Residue replacements in a nanobody directed at a Mycobacteroides franklinii protein

The target is a DUF3558 domain-containing protein from Mycobacteroides franklinii.

Target sequence: MENNTCGCLAQARYGVTVAASNYTLDMDKKTYPDSSEFTINGRPARSFYLFQGNADTCAIDIAAPFGTYGVKVDSASGKFGDFPDCLTAARAHLDAFLPYFPA

Starting nanobody, numbered sequentially along the chain: QVQLQESGGGLVQAGGSLRLSCAASGSISRIDDAGWYRQAPGKEREFVAAIFSVGGTSYADSVKGRFTISRDNAKNTVYLQMNSLKPEDTAVYYCAVEFVSTPFVLYWGQGTQVTVSS

Predicted structure:
């Protein structure tokens, strides 16, 4: 079982932050002009990296009546459990929280 | 209105050390994630280091092993310890801070000059 033992020793923790904010997706675009716009189940969303040049801290905001709900993921090790990158982890956690984010 | 004040810059000879500080004023919100950037004349601003609220740090390859980012939550302050300084480290250093009260938004300081002479 040559690879399973190494996987356990390489496991890294990453942080997940969930927030409700009066910041809008338009404000996110102004703050992070390289951010990407998309939709999740017809709701406007935007993804971005907080620290330009560093792919280990990222967020996804989704539109809400008062601003946005969002998820931030960060990892000092650059590892995101079973996810291949920061935004993939962020999307998975956002999807899990979506039923609790009223439109 | 939140203001970030960098301090600790100056002139130092190659091989020397400096410690930069970034303190938040005009805000009662705690610093969440924070980082340092630098910009040399005629160059684009580049990432130097970040420290995360969940723990851990990240560094640009050019500074690994020489620079250390740290924080003091009681003082709402972020630090950059810069050792083994080289003339190539000469730049204006900016802190960038995310506050808990405005999640996912970076605020930038005005910068502090670091000059390393050979």

All structures and binding changes described here are computed predictions, not experimental observations.

The first step makes the nanobody replacement D33K in CDR1, where Asp33 lies against target Phe51 and forms a salt bridge with target Lys72, close to the like charge of target Asp74. Predicted binding is far weaker, and no reliable bound arrangement emerges. Lysine probably turns the attraction to Lys72 into repulsion, and the starting nanobody remains the parent sequence.

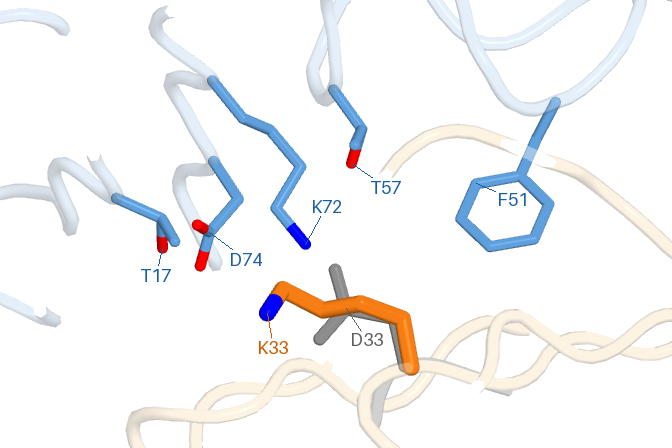
D33K, with the old side chain in gray, the new one in orange, and target residues including Phe51, Lys72 and Asp74 in blue. The close-ups each come from a single predicted structure, whose polar contacts are dashed; the text counts only contacts that most of the models share.

E98Y+L106Y alters CDR3, where Glu98 pairs with target Lys72, and Leu106 touches target Leu50 and Phe51 while its backbone hydrogen-bonds to target Tyr32. The pair comes out far behind in the prediction, without a dependable complex. A lost salt bridge or crowding by the rings could be responsible.

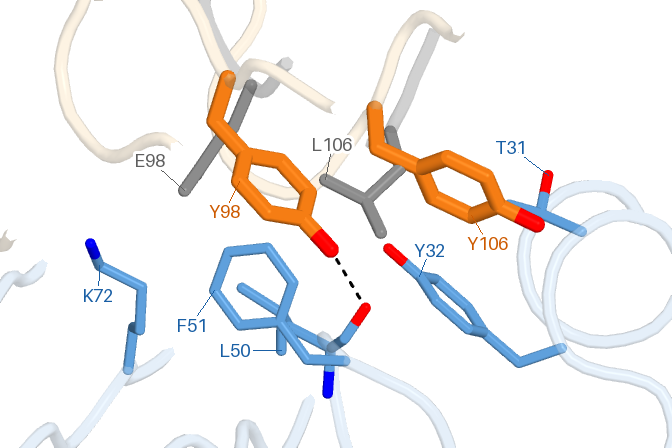
E98Y+L106Y near target Tyr32, Leu50, Phe51 and Lys72.

F104H+L106I changes the same leucine together with Phe104, which lies across target strand residues Ala19, Phe48, Ala59, Gly70, Val71 and Lys72 and also bonds to Tyr32 through its backbone. The predicted effect is negative, and the nanobody cannot be placed with confidence. Histidine may be too polar for this largely nonpolar patch, although the isoleucine could also contribute.

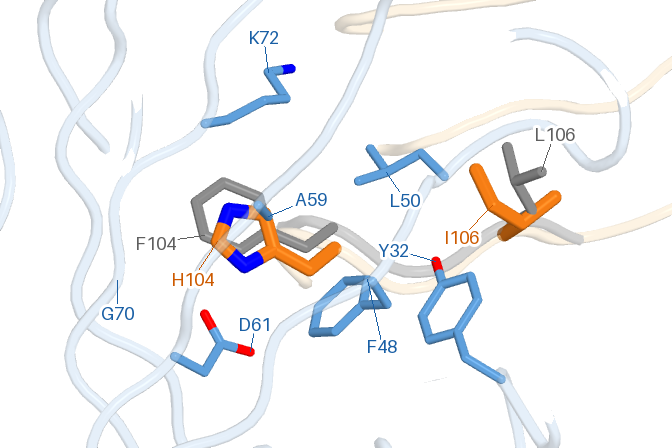
F104H+L106I near target Tyr32, Phe48, Leu50 and Ala59.

T57A shortens a CDR2 threonine that only grazes target Ala76. It comes out ahead in the prediction and enters the parent sequence. Alanine is just as peripheral, while the nanobody's framework Tyr37 gains contact with target Gln52. The local contacts do not explain the improvement.

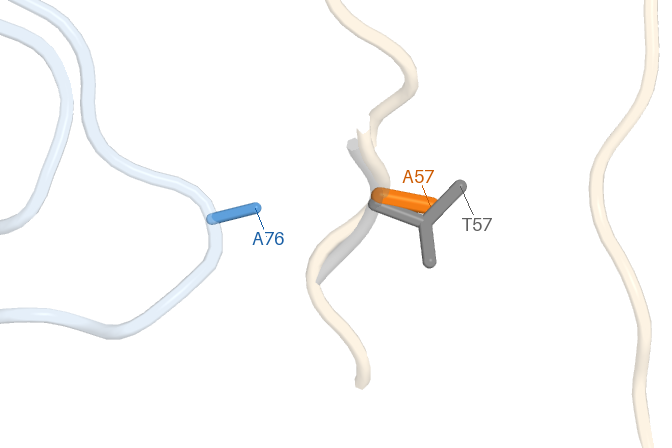
T57A beside target Ala76.

P103M replaces a CDR3 proline resting on target Ala19. Predicted binding is much weaker. Methionine reaches target Thr17 instead, and the neighbouring Phe104 trades its own contact with Thr17 for one with target Asp61. The rigid proline may hold the loop in a shape that seats the phenylalanine well.

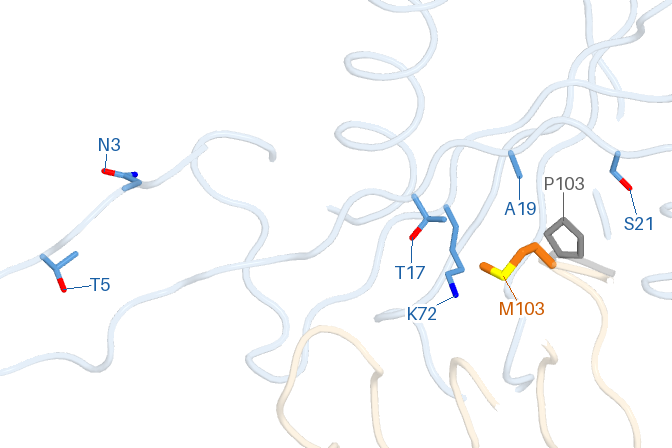
P103M near target Thr17, Ala19 and Ser21.

F104W enlarges the ring covering the target patch around Phe48 and Ala59. The predicted effect is strongly negative. Tryptophan keeps the old contacts and adds a hydrogen bond to target Asp61, and nanobody Ser58 gains one to target Asp56, but nanobody Leu106 loses its backbone bond to target Tyr32. The larger ring seems to be accommodated at the expense of the adjoining backbone.

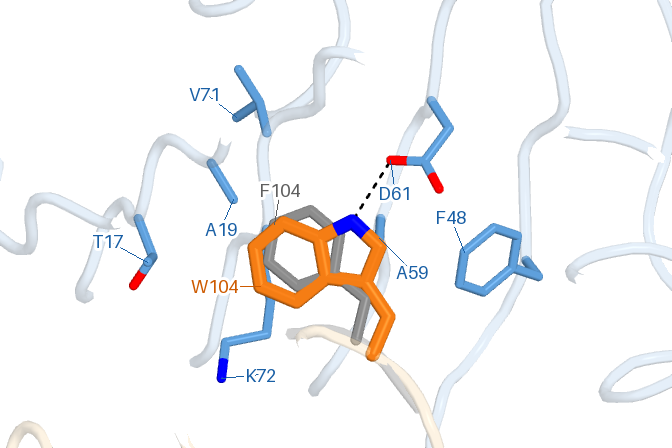
F104W among target Ala19, Phe48, Ala59 and Asp61.

L106V trims the leucine that meets target Leu50 and Phe51. The variant comes out behind in the prediction. Valine retains the Tyr32 bond and the Leu50 contact but no longer reaches Phe51, which also loses touch with nanobody Phe47 and Ala50. The length of leucine probably helps close a hydrophobic cluster around that target ring.

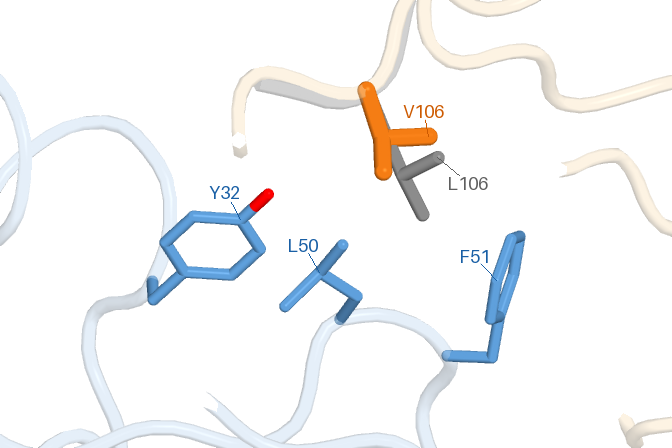
L106V beside target Tyr32, Leu50 and Phe51.

F52V+F104D replaces two nanobody rings: Phe52 of CDR2, lying against target Asp74, Ser75 and Ala76, and Phe104 on the strand patch. Predicted binding is far weaker, with no trustworthy arrangement to inspect. Burying a carboxylate among nonpolar residues near target Asp61 is likely to be costly, though the valine's share is unknown.

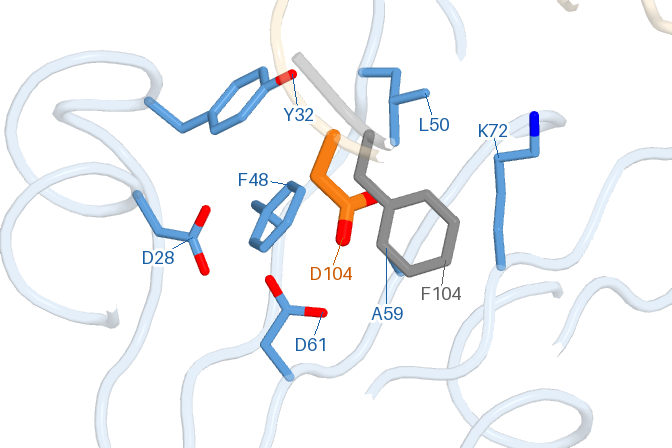
F104D near target Phe48, Ala59, Asp61 and Lys72.

G55S adds a side chain in CDR2, where glycine makes only glancing contact with target Ala76. The predicted effect is positive, and serine joins the parent sequence. It hydrogen-bonds to the target's Asp74 side chain and to the backbone of Asp74 and Ala76, and fits against Asp74 and Ser75. Nanobody Phe52 also gains contact with target Phe51 and Thr57. A small hydroxyl appears well matched to these polar groups at the end of a target strand.

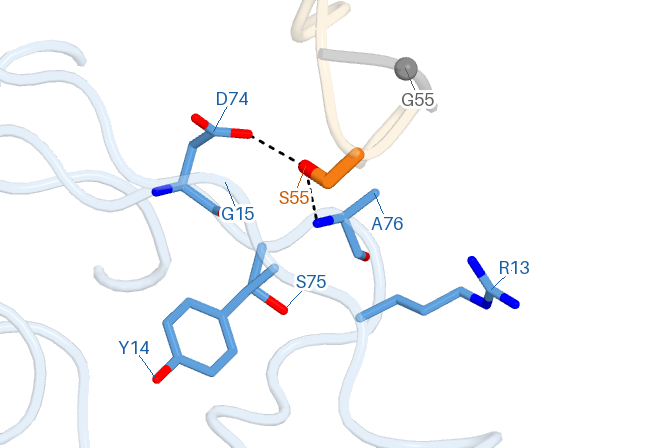
G55S beside target Asp74, Ser75 and Ala76.

F52Q puts an amide in place of the ring that now spans target Phe51, Thr57, Asp74, Ser75 and Ala76. This step comes out behind in the prediction. Glutamine hydrogen-bonds to Thr57 but otherwise touches only Asp74, which suggests that the new bond does not repay the lost packing.

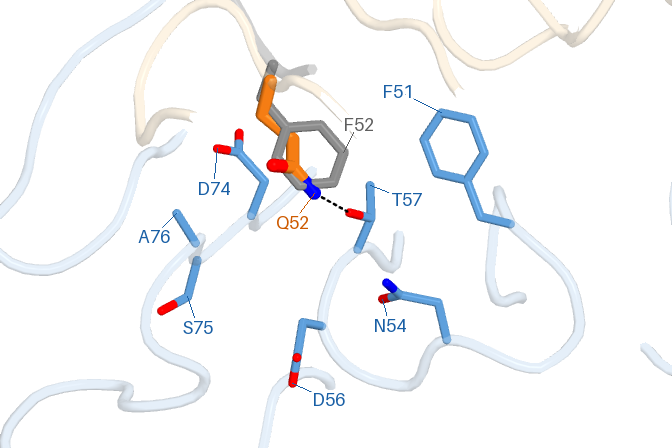
F52Q near target Phe51, Thr57 and Asp74.

D33M+F52L exchanges that same ring along with nanobody Asp33, which touches target Phe51 and pairs with Lys72. Predicted binding is stronger, and both replacements pass into the parent sequence. Met33 lies against target Leu50, Phe51, Thr57 and Lys72, and Leu52 against target Phe51, Asp56, Thr57, Asp74 and Ala76. New hydrogen bonds link nanobody Val54, Ser55 and Ser58 to target Asp74, Ser75 and Asp56, respectively. Wider nonpolar contact and relief of the repulsion from Asp74 may outweigh the lost salt bridge, but neither replacement can be credited alone.

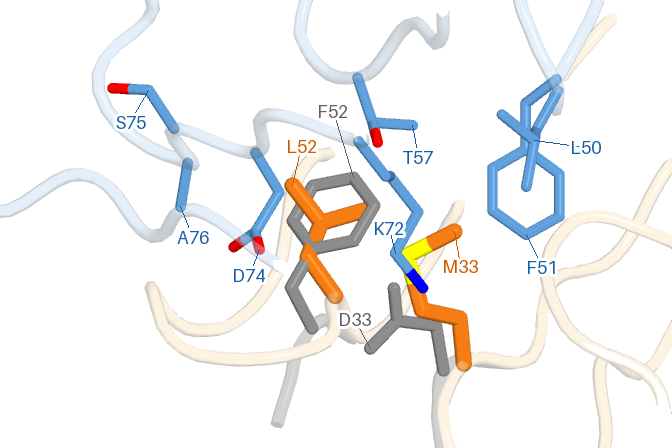
D33M+F52L among target Leu50, Phe51, Thr57, Lys72 and Asp74.

S55A removes the hydroxyl from the serine bonded to target Asp74, Ser75 and Ala76. The predicted effect is large and negative. Alanine scarcely reaches Ala76, and nanobody Leu52 loses target Phe51, Asp56 and Thr57. New contacts, including a bond from nanobody Ser53 to Asp74, do not compensate. The hydroxyl probably both grips the target and positions the rest of CDR2.

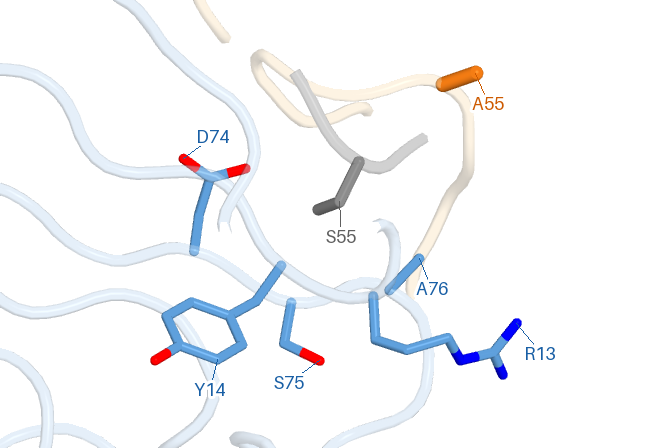
S55A beside target Asp74, Ser75 and Ala76.

S55M+P103S changes the same serine and the proline on target Ala19. In the prediction, the pair comes out far behind. Met55 merely brushes target Ala76, Ser103 has no stable partner, and nanobody Leu52 loses the same contacts as in the preceding step. The missing hydrogen bonds are a plausible cause, possibly compounded by a looser CDR3.

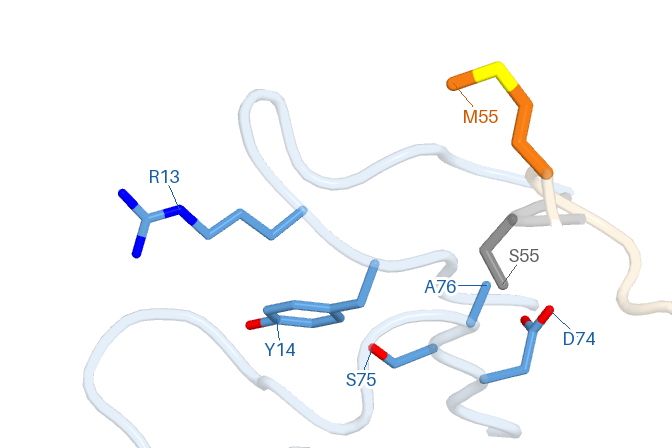
S55M near target Asp74, Ser75 and Ala76.

L52M substitutes an unbranched chain for the leucine touching target Phe51, Asp56, Thr57, Asp74 and Ala76. Predicted binding is weaker. Methionine meets only Asp74, Ser75 and Ala76, while nanobody Val54 and Ser55 lose their backbone bonds to Asp74. Shape therefore seems to matter here as well as hydrophobicity.

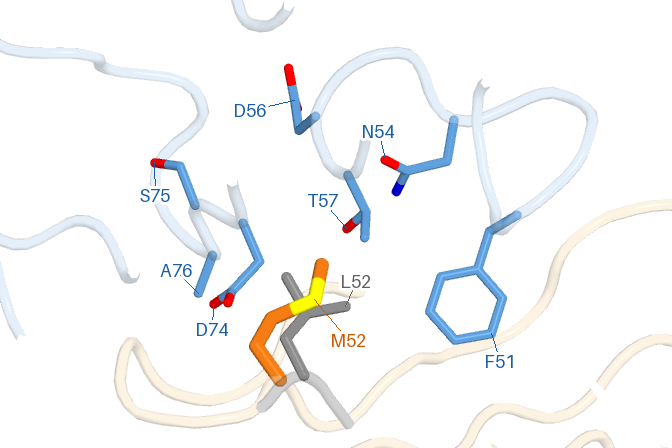
L52M among target Phe51, Thr57, Asp74 and Ala76.

F104W is next made in the current parent sequence, where Phe104 still covers the target patch around Phe48. The predicted effect is negative. Tryptophan again bonds to target Asp61, this time gaining Thr17 and losing Gly70, and nanobody Leu106 again loses its bond to target Tyr32. The recurrence supports the inference that a larger ring disturbs the loop.

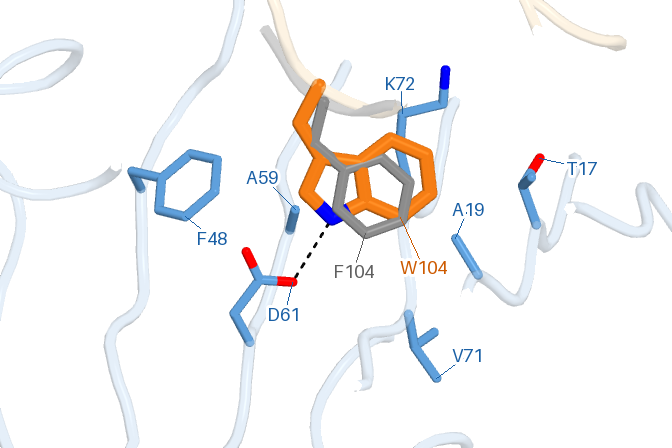
F104W near target Thr17, Phe48, Ala59 and Asp61.

G35A adds a methyl group to a nanobody glycine in marginal contact with target Phe51. It comes out behind in the prediction. Alanine does meet the ring, but nanobody Leu52 loses target Asp56 and Thr57, and nanobody Ser58 loses its bond to Asp56. Filling this small space may push neighbouring contacts out of register.

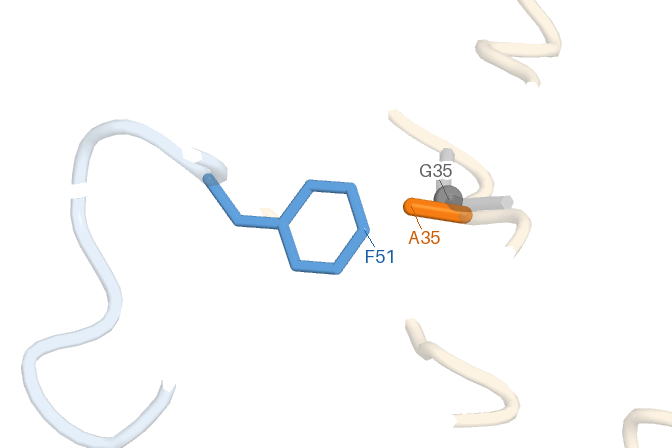
G35A beside target Phe51.

A57M+F104Q replaces the alanine at the fringe of target Ala76 and the phenylalanine on the strand patch. Predicted binding is much weaker. Met57 stays peripheral, and Gln104 keeps the backbone bond to target Tyr32 but rests only on Phe48 and Ala59. Nanobody Leu52 also loses target Asp56 and Thr57. Reduced coverage of the patch is a likely cause, although the two replacements are not separated.

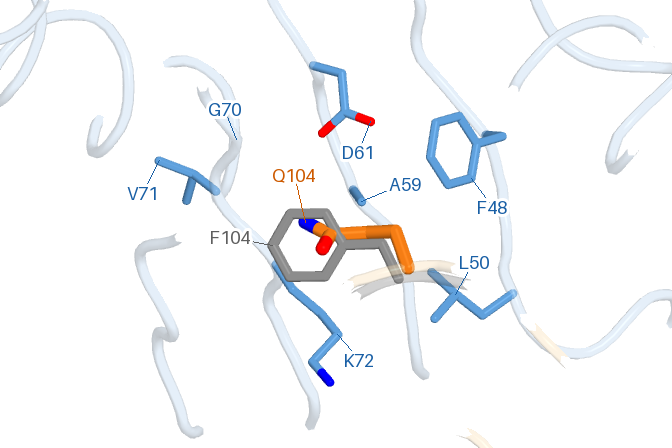
F104Q near target Phe48, Ala59, Gly70 and Val71.

The best design overall carries D33M+F52L+G55S+T57A. It comes out far ahead of the starting nanobody in the prediction, with a confidently modelled interface.

Final sequence: QVQLQESGGGLVQAGGSLRLSCAASGSISRIDMAGWYRQAPGKEREFVAAILSVSGASYADSVKGRFTISRDNAKNTVYLQMNSLKPEDTAVYYCAVEFVSTPFVLYWGQGTQVTVSS

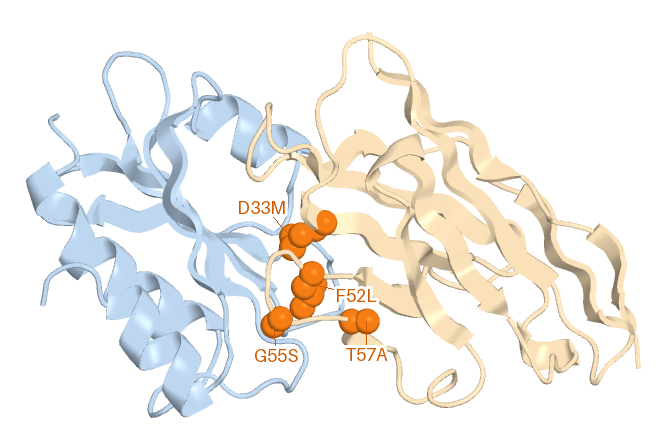
The final complex, with the target in pale blue, the nanobody in pale orange, and side chains that differ from the start as orange spheres.

The predictions favor a binder that covers two largely nonpolar regions of this target. The strand patch around target Phe48 and Ala59 is best served by phenylalanine at nanobody position 104, preceded by proline, with the backbone at 104 and 106 bonded to target Tyr32. Target Phe51 is surrounded by nanobody Met33, Tyr37, Phe47, Ala50, Leu52 and Leu106, with methionine at 33 and leucine at 52 favored as a pair. Glycine is preferred to alanine at 35, and alanine to threonine at 57.

Beside these regions, the favored binder has serine at 55 to hydrogen-bond with target Asp74 through Ala76, and retains the acidic Asp32 and Glu98 opposite target Lys72. The predictions argue against a positive charge at nanobody position 33, glutamine or methionine at 52, loss of the hydroxyl at 55 or the proline at 103, a larger ring at 104 and a shorter chain at 106. Polar or charged residues at 104 also appear unfavorable, although they occur only alongside other replacements.